Biochemist: The target is pimeloyl-ACP methyl ester carboxylesterase from Pseudomonadota, possibly just one domain of it: MKTHHSPMPSGSSGIVSTLPVARPVAGLAGFEHKFATVDGLRLHYVTGGNPQGDVVVLLAGFPESWFAWRKVMGLLAKTYRVVAPDLPGQGDSDRPMDGYDTQTLASHVHGLLQQLGITRYCLAAHDIGA

The starting binder is this nanobody, with both chains numbered sequentially: QVQLQESGGGLVQAGGSLRLSCAASGRTVSRLTIGWFRQAPGKEREFVATIISIIGVTYYTDSVKGRFTISRDNAKNTVYLQMNSLKPDDTAVYYCAAVDPLNADGLDESSYDYWGQGTQVTVSS

Backbone model:
């Protein structure tokens, strides 16, 4: 078997291959790593759960990533369609030189959700200012 | 520090209802996962229900689904467990517990950091 040297990353934070092949999340059945380009930025997100369920979007504060939510995602997935993006500057998303004010970050999340066809959702956000 | 105080327990006939309260101090219930556990005589403490703070998502053990409802009142900093259609098997000391939402999924008692002292519920046949 000839594979490229894009090995499956272990559970360490933030380093994920950019290859287009689907990537299951280790330890979280039914979840996948995915990428989207939003406002010129490559954003990583993890998604899974019930595709017919109401959407829950999980945002972590810096310096965390989607990984902060790992302990609740499996339970939420029984009912909800779950989306846990890495904000710019987190995890495997792009790290631009600026644009980290709340309004700009919110516009990037909105853009991602629009690309996923998500118009209604519940938002859960961990305390970013702490 | 978070302090929790249960109230509302008592004696009720089978088929009846009770509402338990878990009043919190030290942190707001909107920023905590709050769970209810119960311990019947001679048994280990078991999970009953949880509410995961920020999104208000609730989970119940199978034996209480459809009969018990967990809810919160942020103004009173209190979480409630409404218990309807009570059965003798629901007899137990009921405890509320709290944990930071990111530290646990809310189902495992060992992951909870703060505990109340408990309130007795007795359901007679």
């Amino acid at each position: 078997m000839k594979t490229h040297h894009s090995p499956m990353p272990s559970g360490s934070s933030g380093i994920v291959s950019t290859l287009p092949v689907a990537r299951p999340v280790a330890g979280l059945a039914g979840f996948e790593h995915k990428f989207a380009t939003v406002d010129g930025l490559r954003l990583h997100y993890v998604t899974g759960g019930n595709p017919q369920g109401d959407v829950v979007v999980l945002l972590a504060g810096f310096p965390e990533s989607w990984f902060a939510w790992r302990k609740v995602m499996g339970l939420l997935a029984k009912t909800y369609r779950v989306v846990a993006p890495d904000l710019p500057g987190q995890g495997d998303s792009d790290r631009p030189m600026d644009g980290y004010d709340t309004q700009t970050l919110a516009s990037h999340v909105h853009g991602l959700l629009q690309q996923l066809g998500i118009t209604r959702y519940c938002l859960a956000a961990h305390d970013i200012g702490a | 520090q978070v302090q929790l105080q249960e109230s509302g327990g008592g004696l009720v006939q089978a088929g009846g209802s009770l509402r338990l309260s878990c009043a919190a101090s030290g942190r707001t219930v909107s920023r905590l996962t709050i769970g209810w556990f119960r311990q019947a005589p001679g048994k280990e403490r078991e999970f009953v229900a949880t509410i995961i703070s920020i999104i208000g998502v609730t989970y119940y053990t199978d034996s209480v689904k459809g009969r018990f409802t967990i809810s919160r009142d942020n103004a009173k900093n209190t979480v409630y467990l409404q218990m309807n259609s009570l059965k003798p098997d629901d007899t137990a000391v009921y405890y509320c517990a709290a944990v930071d939402p990111l530290n646990a999924d809310g189902l495992d008692e060992s992951s909870y950091d703060y505990w109340g002292q408990g309130t007795q519920v007795t359901v007679s046949s």

Structural biologist: All the structures and binding outcomes here are computed predictions, not assay measurements.

Biochemist: If N103D were the only change to the starting binder, would binding stay the same?

Structural biologist: No, it is predicted to increase, so N103D is kept. This CDR3 residue only grazes the target's helical K71, before and after. Aspartate's negative charge plausibly attracts the lysine even without close contact.

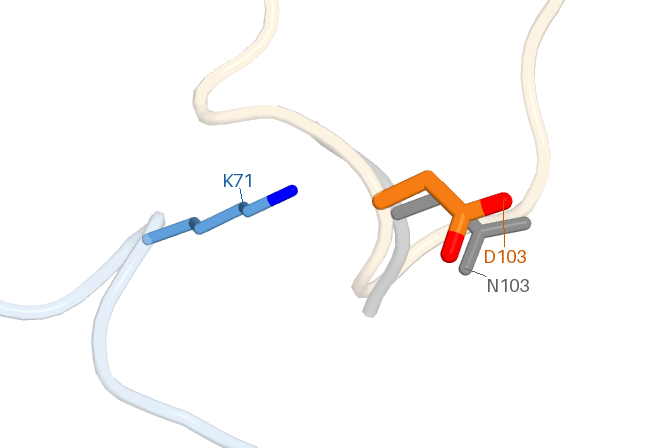
N103D beside target K71, with the old side chain gray, the new one orange and the target blue. Only one of the repeated predictions is pictured each time, with dashes for its possible hydrogen bonds; a bond that most other predictions lack is treated as absent in the text.

Biochemist: What is your verdict on adding I55L: help, hindrance or neither?

Structural biologist: A predicted hindrance. In CDR2, I55 rests against target W69, L76 and A124, whereas the mutant cannot be placed reliably. Leucine is similarly hydrophobic, so its different branching may be the trouble in this design.

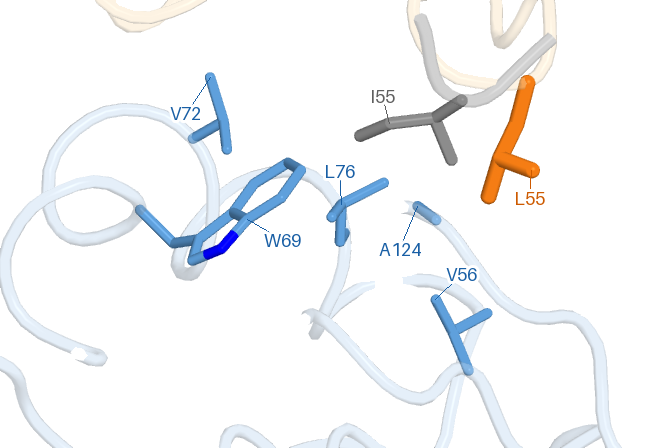
I55L with target V56, W69, V72, L76 and A124.

Biochemist: Is the mutant with R31S, I55F and D105E worse than the best design so far?

Structural biologist: Yes, it is predicted to be far worse. Beforehand, binder R31 in CDR1 has no steady partner, I55 has those hydrophobic contacts, and D105 in CDR3 leans on target L75. The mutant's placement is uncertain. Phenylalanine may be too bulky, but no mutation can be singled out.

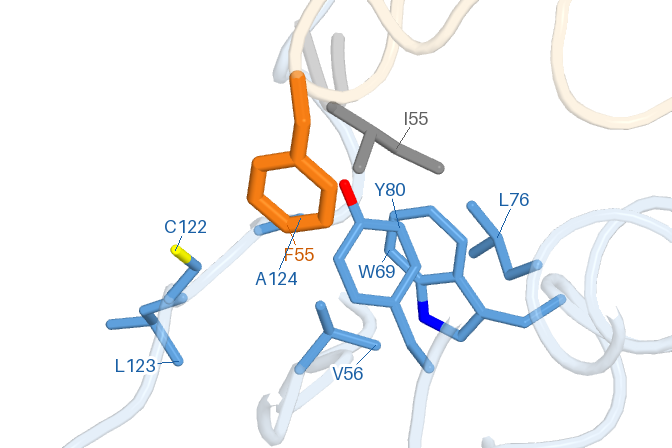
I55F amid target V56, W69, L76, Y80 and A124.

Biochemist: Would I54V, I55L and P101T make the binder better?

Structural biologist: Probably not; it looks far worse. Binder I54 lies against target W69 and H126, and P101 skims target V72, but no dependable arrangement emerges for the mutant. Shortening I54 while reshaping its neighbour could loosen CDR2's fit, though the polar threonine may also matter.

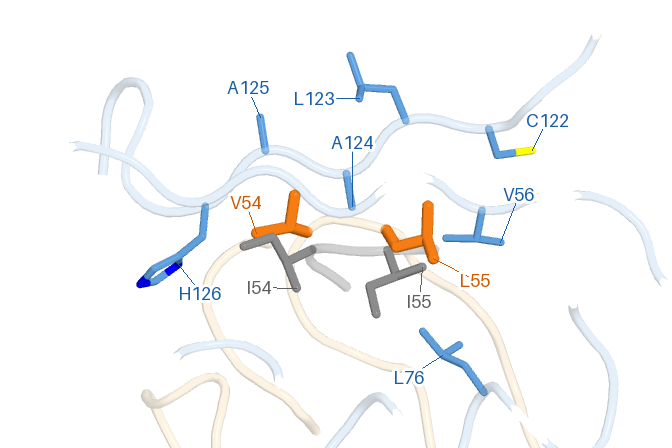
I55L and I54V with target V56, L76, A124 and H126.

Biochemist: With P101V as the only new mutation, would binding stay the same?

Structural biologist: No, predicted binding rises sharply, and P101V joins N103D. Where proline brushes target V72, valine lightly reaches W69 and H126 too. Binder I54 gains contact with target A124, and D103 forms a salt bridge to target K71, although D105 leaves target L75. Since valine's own contacts are light, removing proline's backbone constraint may help by letting CDR3 settle differently.

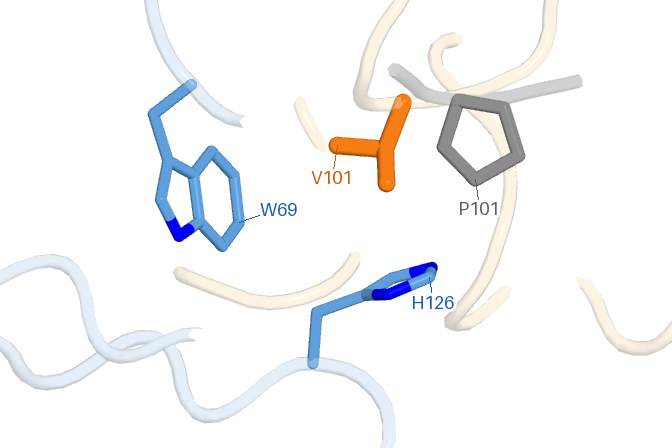
P101V with target W69 and H126.

Biochemist: Do S53V, I55L and V57I together help, hinder or do neither?

Structural biologist: They are predicted to help, and all three CDR2 mutations are carried forward. Position 53 has no steady contact either way. Residue 55 keeps target A124 and trades L76 for the strand residues V56 and C122, while the larger I57 retains target L76 and Y80. I55L alone was unfavourable earlier, so its effect may depend on its surroundings, but the credit cannot be divided.

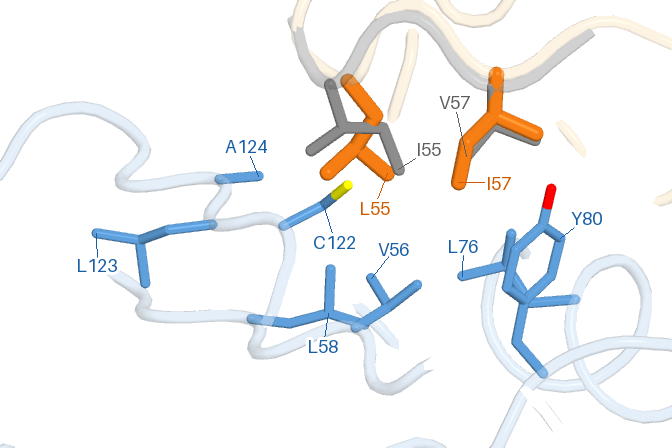
I55L and V57I with target V56, L76, Y80, C122 and A124.

Biochemist: Is the S111D mutant worse than the best design so far?

Structural biologist: No, it is predicted to be about equivalent, and it is not kept. Neither residue at this CDR3 position steadily touches the target. Binder L55 and D105 regain target L76 and L75 respectively, while the salt bridge to target K71 disappears, changes that may cancel out.

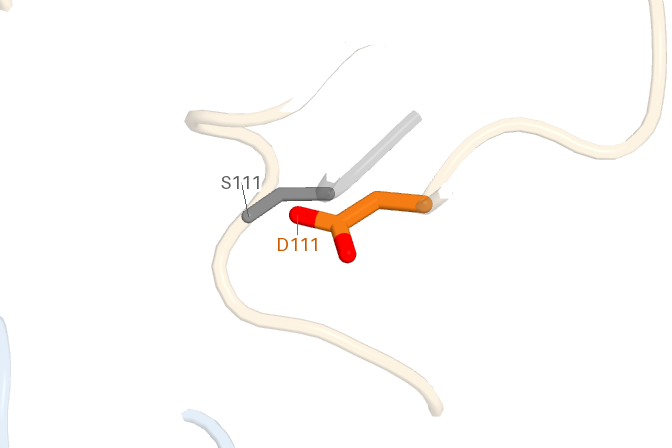
S111D, with no target residue near enough to draw.

Biochemist: Would I57T improve the binder?

Structural biologist: Probably not; it looks much worse. Threonine keeps contact with target Y80 and adds a hydrogen bond to it, but loses target L76, which binder L55 picks up. Apparently neither gain replaces isoleucine's hydrophobic bulk.

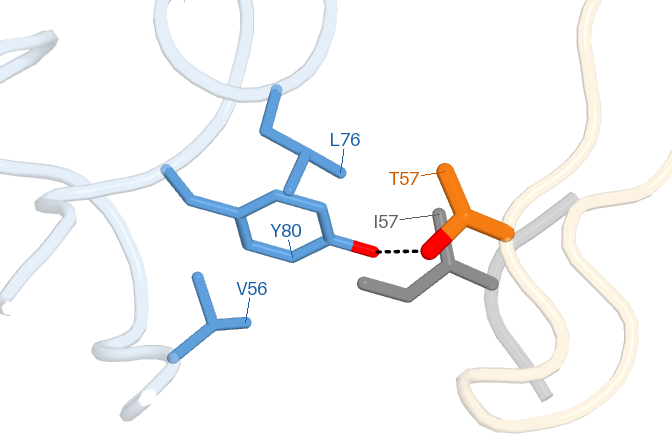
I57T with target V56, L76 and Y80.

Biochemist: If I54Y were the only difference, would binding hold steady?

Structural biologist: No, it is expected to fall steeply. Tyrosine exchanges packing against target A124 for a hydrogen bond to the backbone of target A125, and binder L55 loses target C122. The large ring may disturb how CDR2 sits along that strand.

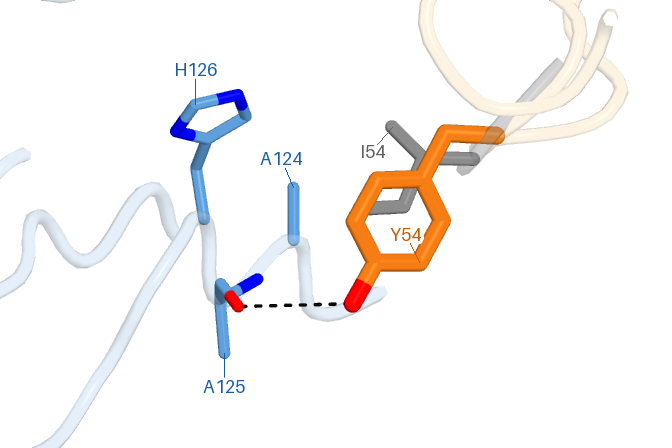
I54Y with target A124, A125 and H126.

Biochemist: How do you judge V101L, L102V and G106L: help, hindrance or neither?

Structural biologist: A large predicted hindrance. In CDR3, V101 now sits against target W69, L102 nestles among target A68, W69 and H126, and G106 skims target L75. The mutant has no trustworthy placement. Redistributing bulk might spoil the fit, even though every new side chain is hydrophobic.

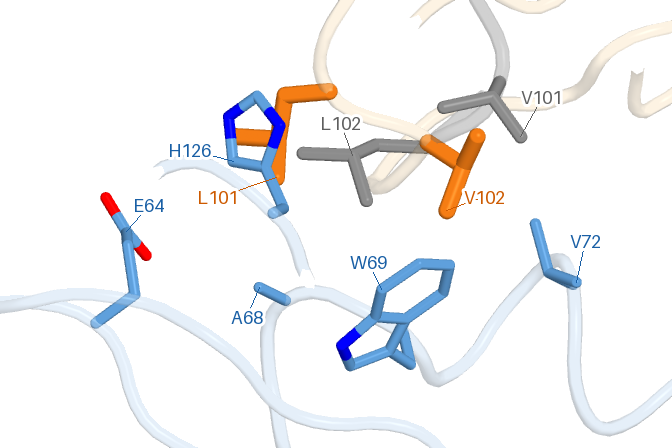
L102V and V101L with target E64, A68, W69, V72 and H126.

Biochemist: Is the mutant with I54L, I57K and G106A a weaker binder?

Structural biologist: Yes, far weaker in the prediction. Its position on the target is unclear. Lysine would bring a charge to where I57 meets target L76 and Y80, which is plausibly costly. Reshaping I54 against target A124 or enlarging G106 beside target L75 could contribute too.

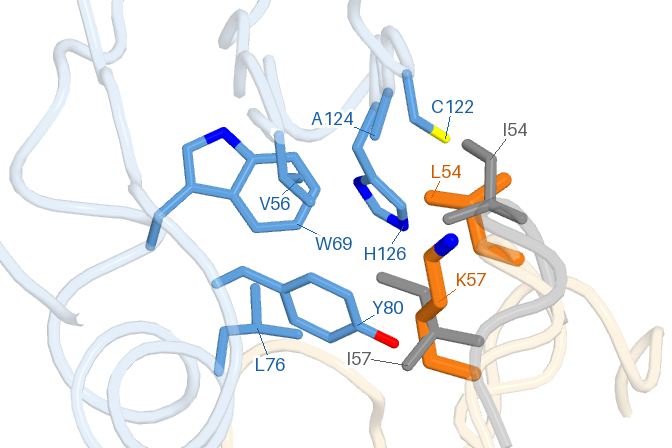
I57K and I54L with target W69, L76, Y80 and A124.

Biochemist: Would L107Q make the binder better?

Structural biologist: Probably not; it looks worse. This CDR3 leucine lies against the target's helical L75, whereas glutamine finds no lasting contact, and binder D103 loses its salt bridge. A polar amide seems a poor partner for that hydrophobic side chain.

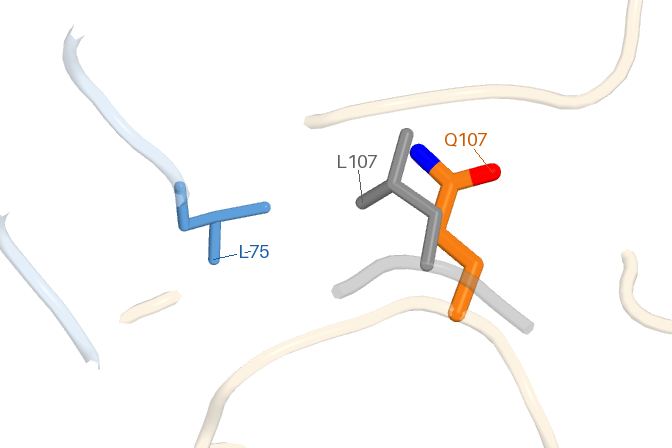
L107Q with target L75.

Biochemist: Would binding stay the same with I52G, I57N and G106T?

Structural biologist: No, computed binding drops greatly. Binder I52 lightly touches target V72, L75 and L76, and glycine removes that side chain. Position 57 turns polar beside target L76, and position 106 grows beside target L75. Any of these could matter, and the mutant's contacts are too uncertain to say which.

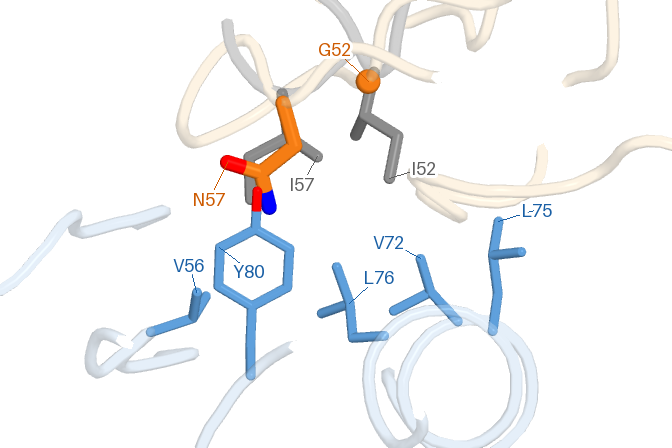
I57N and I52G laid onto the earlier design's pose, with target V56, V72, L75, L76 and Y80.

Biochemist: Are I57F, V101W and E109Q a help, a hindrance or neither?

Structural biologist: A major hindrance, by prediction. Binder F57 adds target L75 to L76 and Y80, W101 adds target H126 to W69, and position 109 still has no steady partner. Binder I52 and Y59 gain contacts too. However, I54 loses target A124, and L55 loses target V56 and C122, so the big rings may lever CDR2 off the strands.

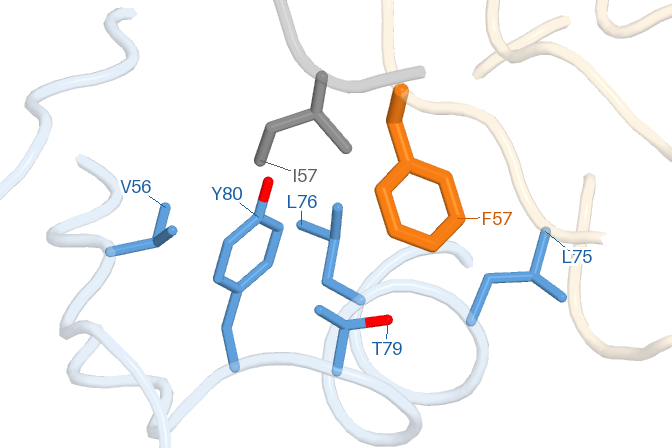
I57F with target V56, L75, L76, T79 and Y80.

Biochemist: Is the I57P mutant worse than the best design so far?

Structural biologist: Yes, its modelled binding is far weaker. Proline keeps target Y80 but loses L76, which binder I52 and L55 take up. As with threonine, the neighbours seem unable to compensate, and proline may also strain the backbone.

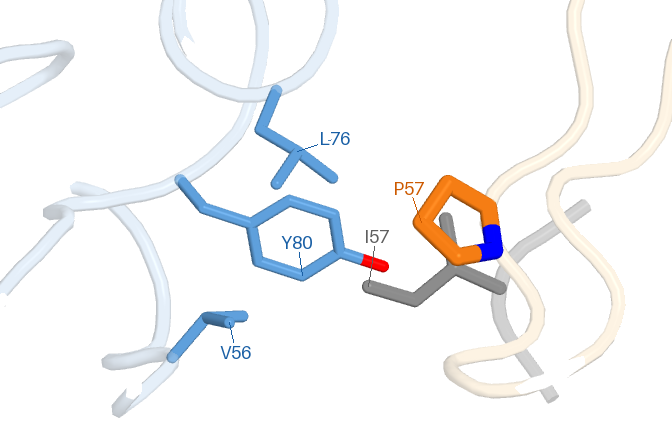
I57P with target V56, L76 and Y80.

Biochemist: Which design is best overall?

Structural biologist: The one carrying S53V, I55L, V57I, P101V and N103D, which has a confidently modelled interface and is predicted to bind far better than the start: QVQLQESGGGLVQAGGSLRLSCAASGRTVSRLTIGWFRQAPGKEREFVATIIVILGITYYTDSVKGRFTISRDNAKNTVYLQMNSLKPDDTAVYYCAAVDVLDADGLDESSYDYWGQGTQVTVSS

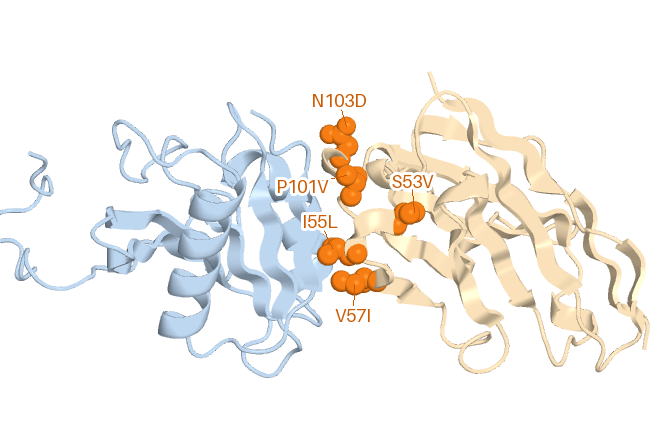
The final complex, with the target pale blue, the binder pale orange and side chains that differ from the start as orange spheres.

Biochemist: What does this target want from a binder?

Structural biologist: The predictions favor closely fitted aliphatic side chains. In CDR2, I54 and L55 cover the target's strands at V56, C122 and A124, while I57 spans target L76 and Y80. In CDR3, V101 and L102 gather around target W69, with valine clearly preferred to proline at 101. Binder L107 and the aromatic Y59 cover target L75.

Charges complement this packing: binder D103 pairs with target K71, and binder R31 with target D127, though R31's contribution is never isolated. The predictions argue against threonine or proline at 57, tyrosine at 54, glutamine at 107 and, less certainly, large rings at 57 and 101 together. Here, a new hydrogen bond or extra contact does not appear to repay lost hydrophobic fit.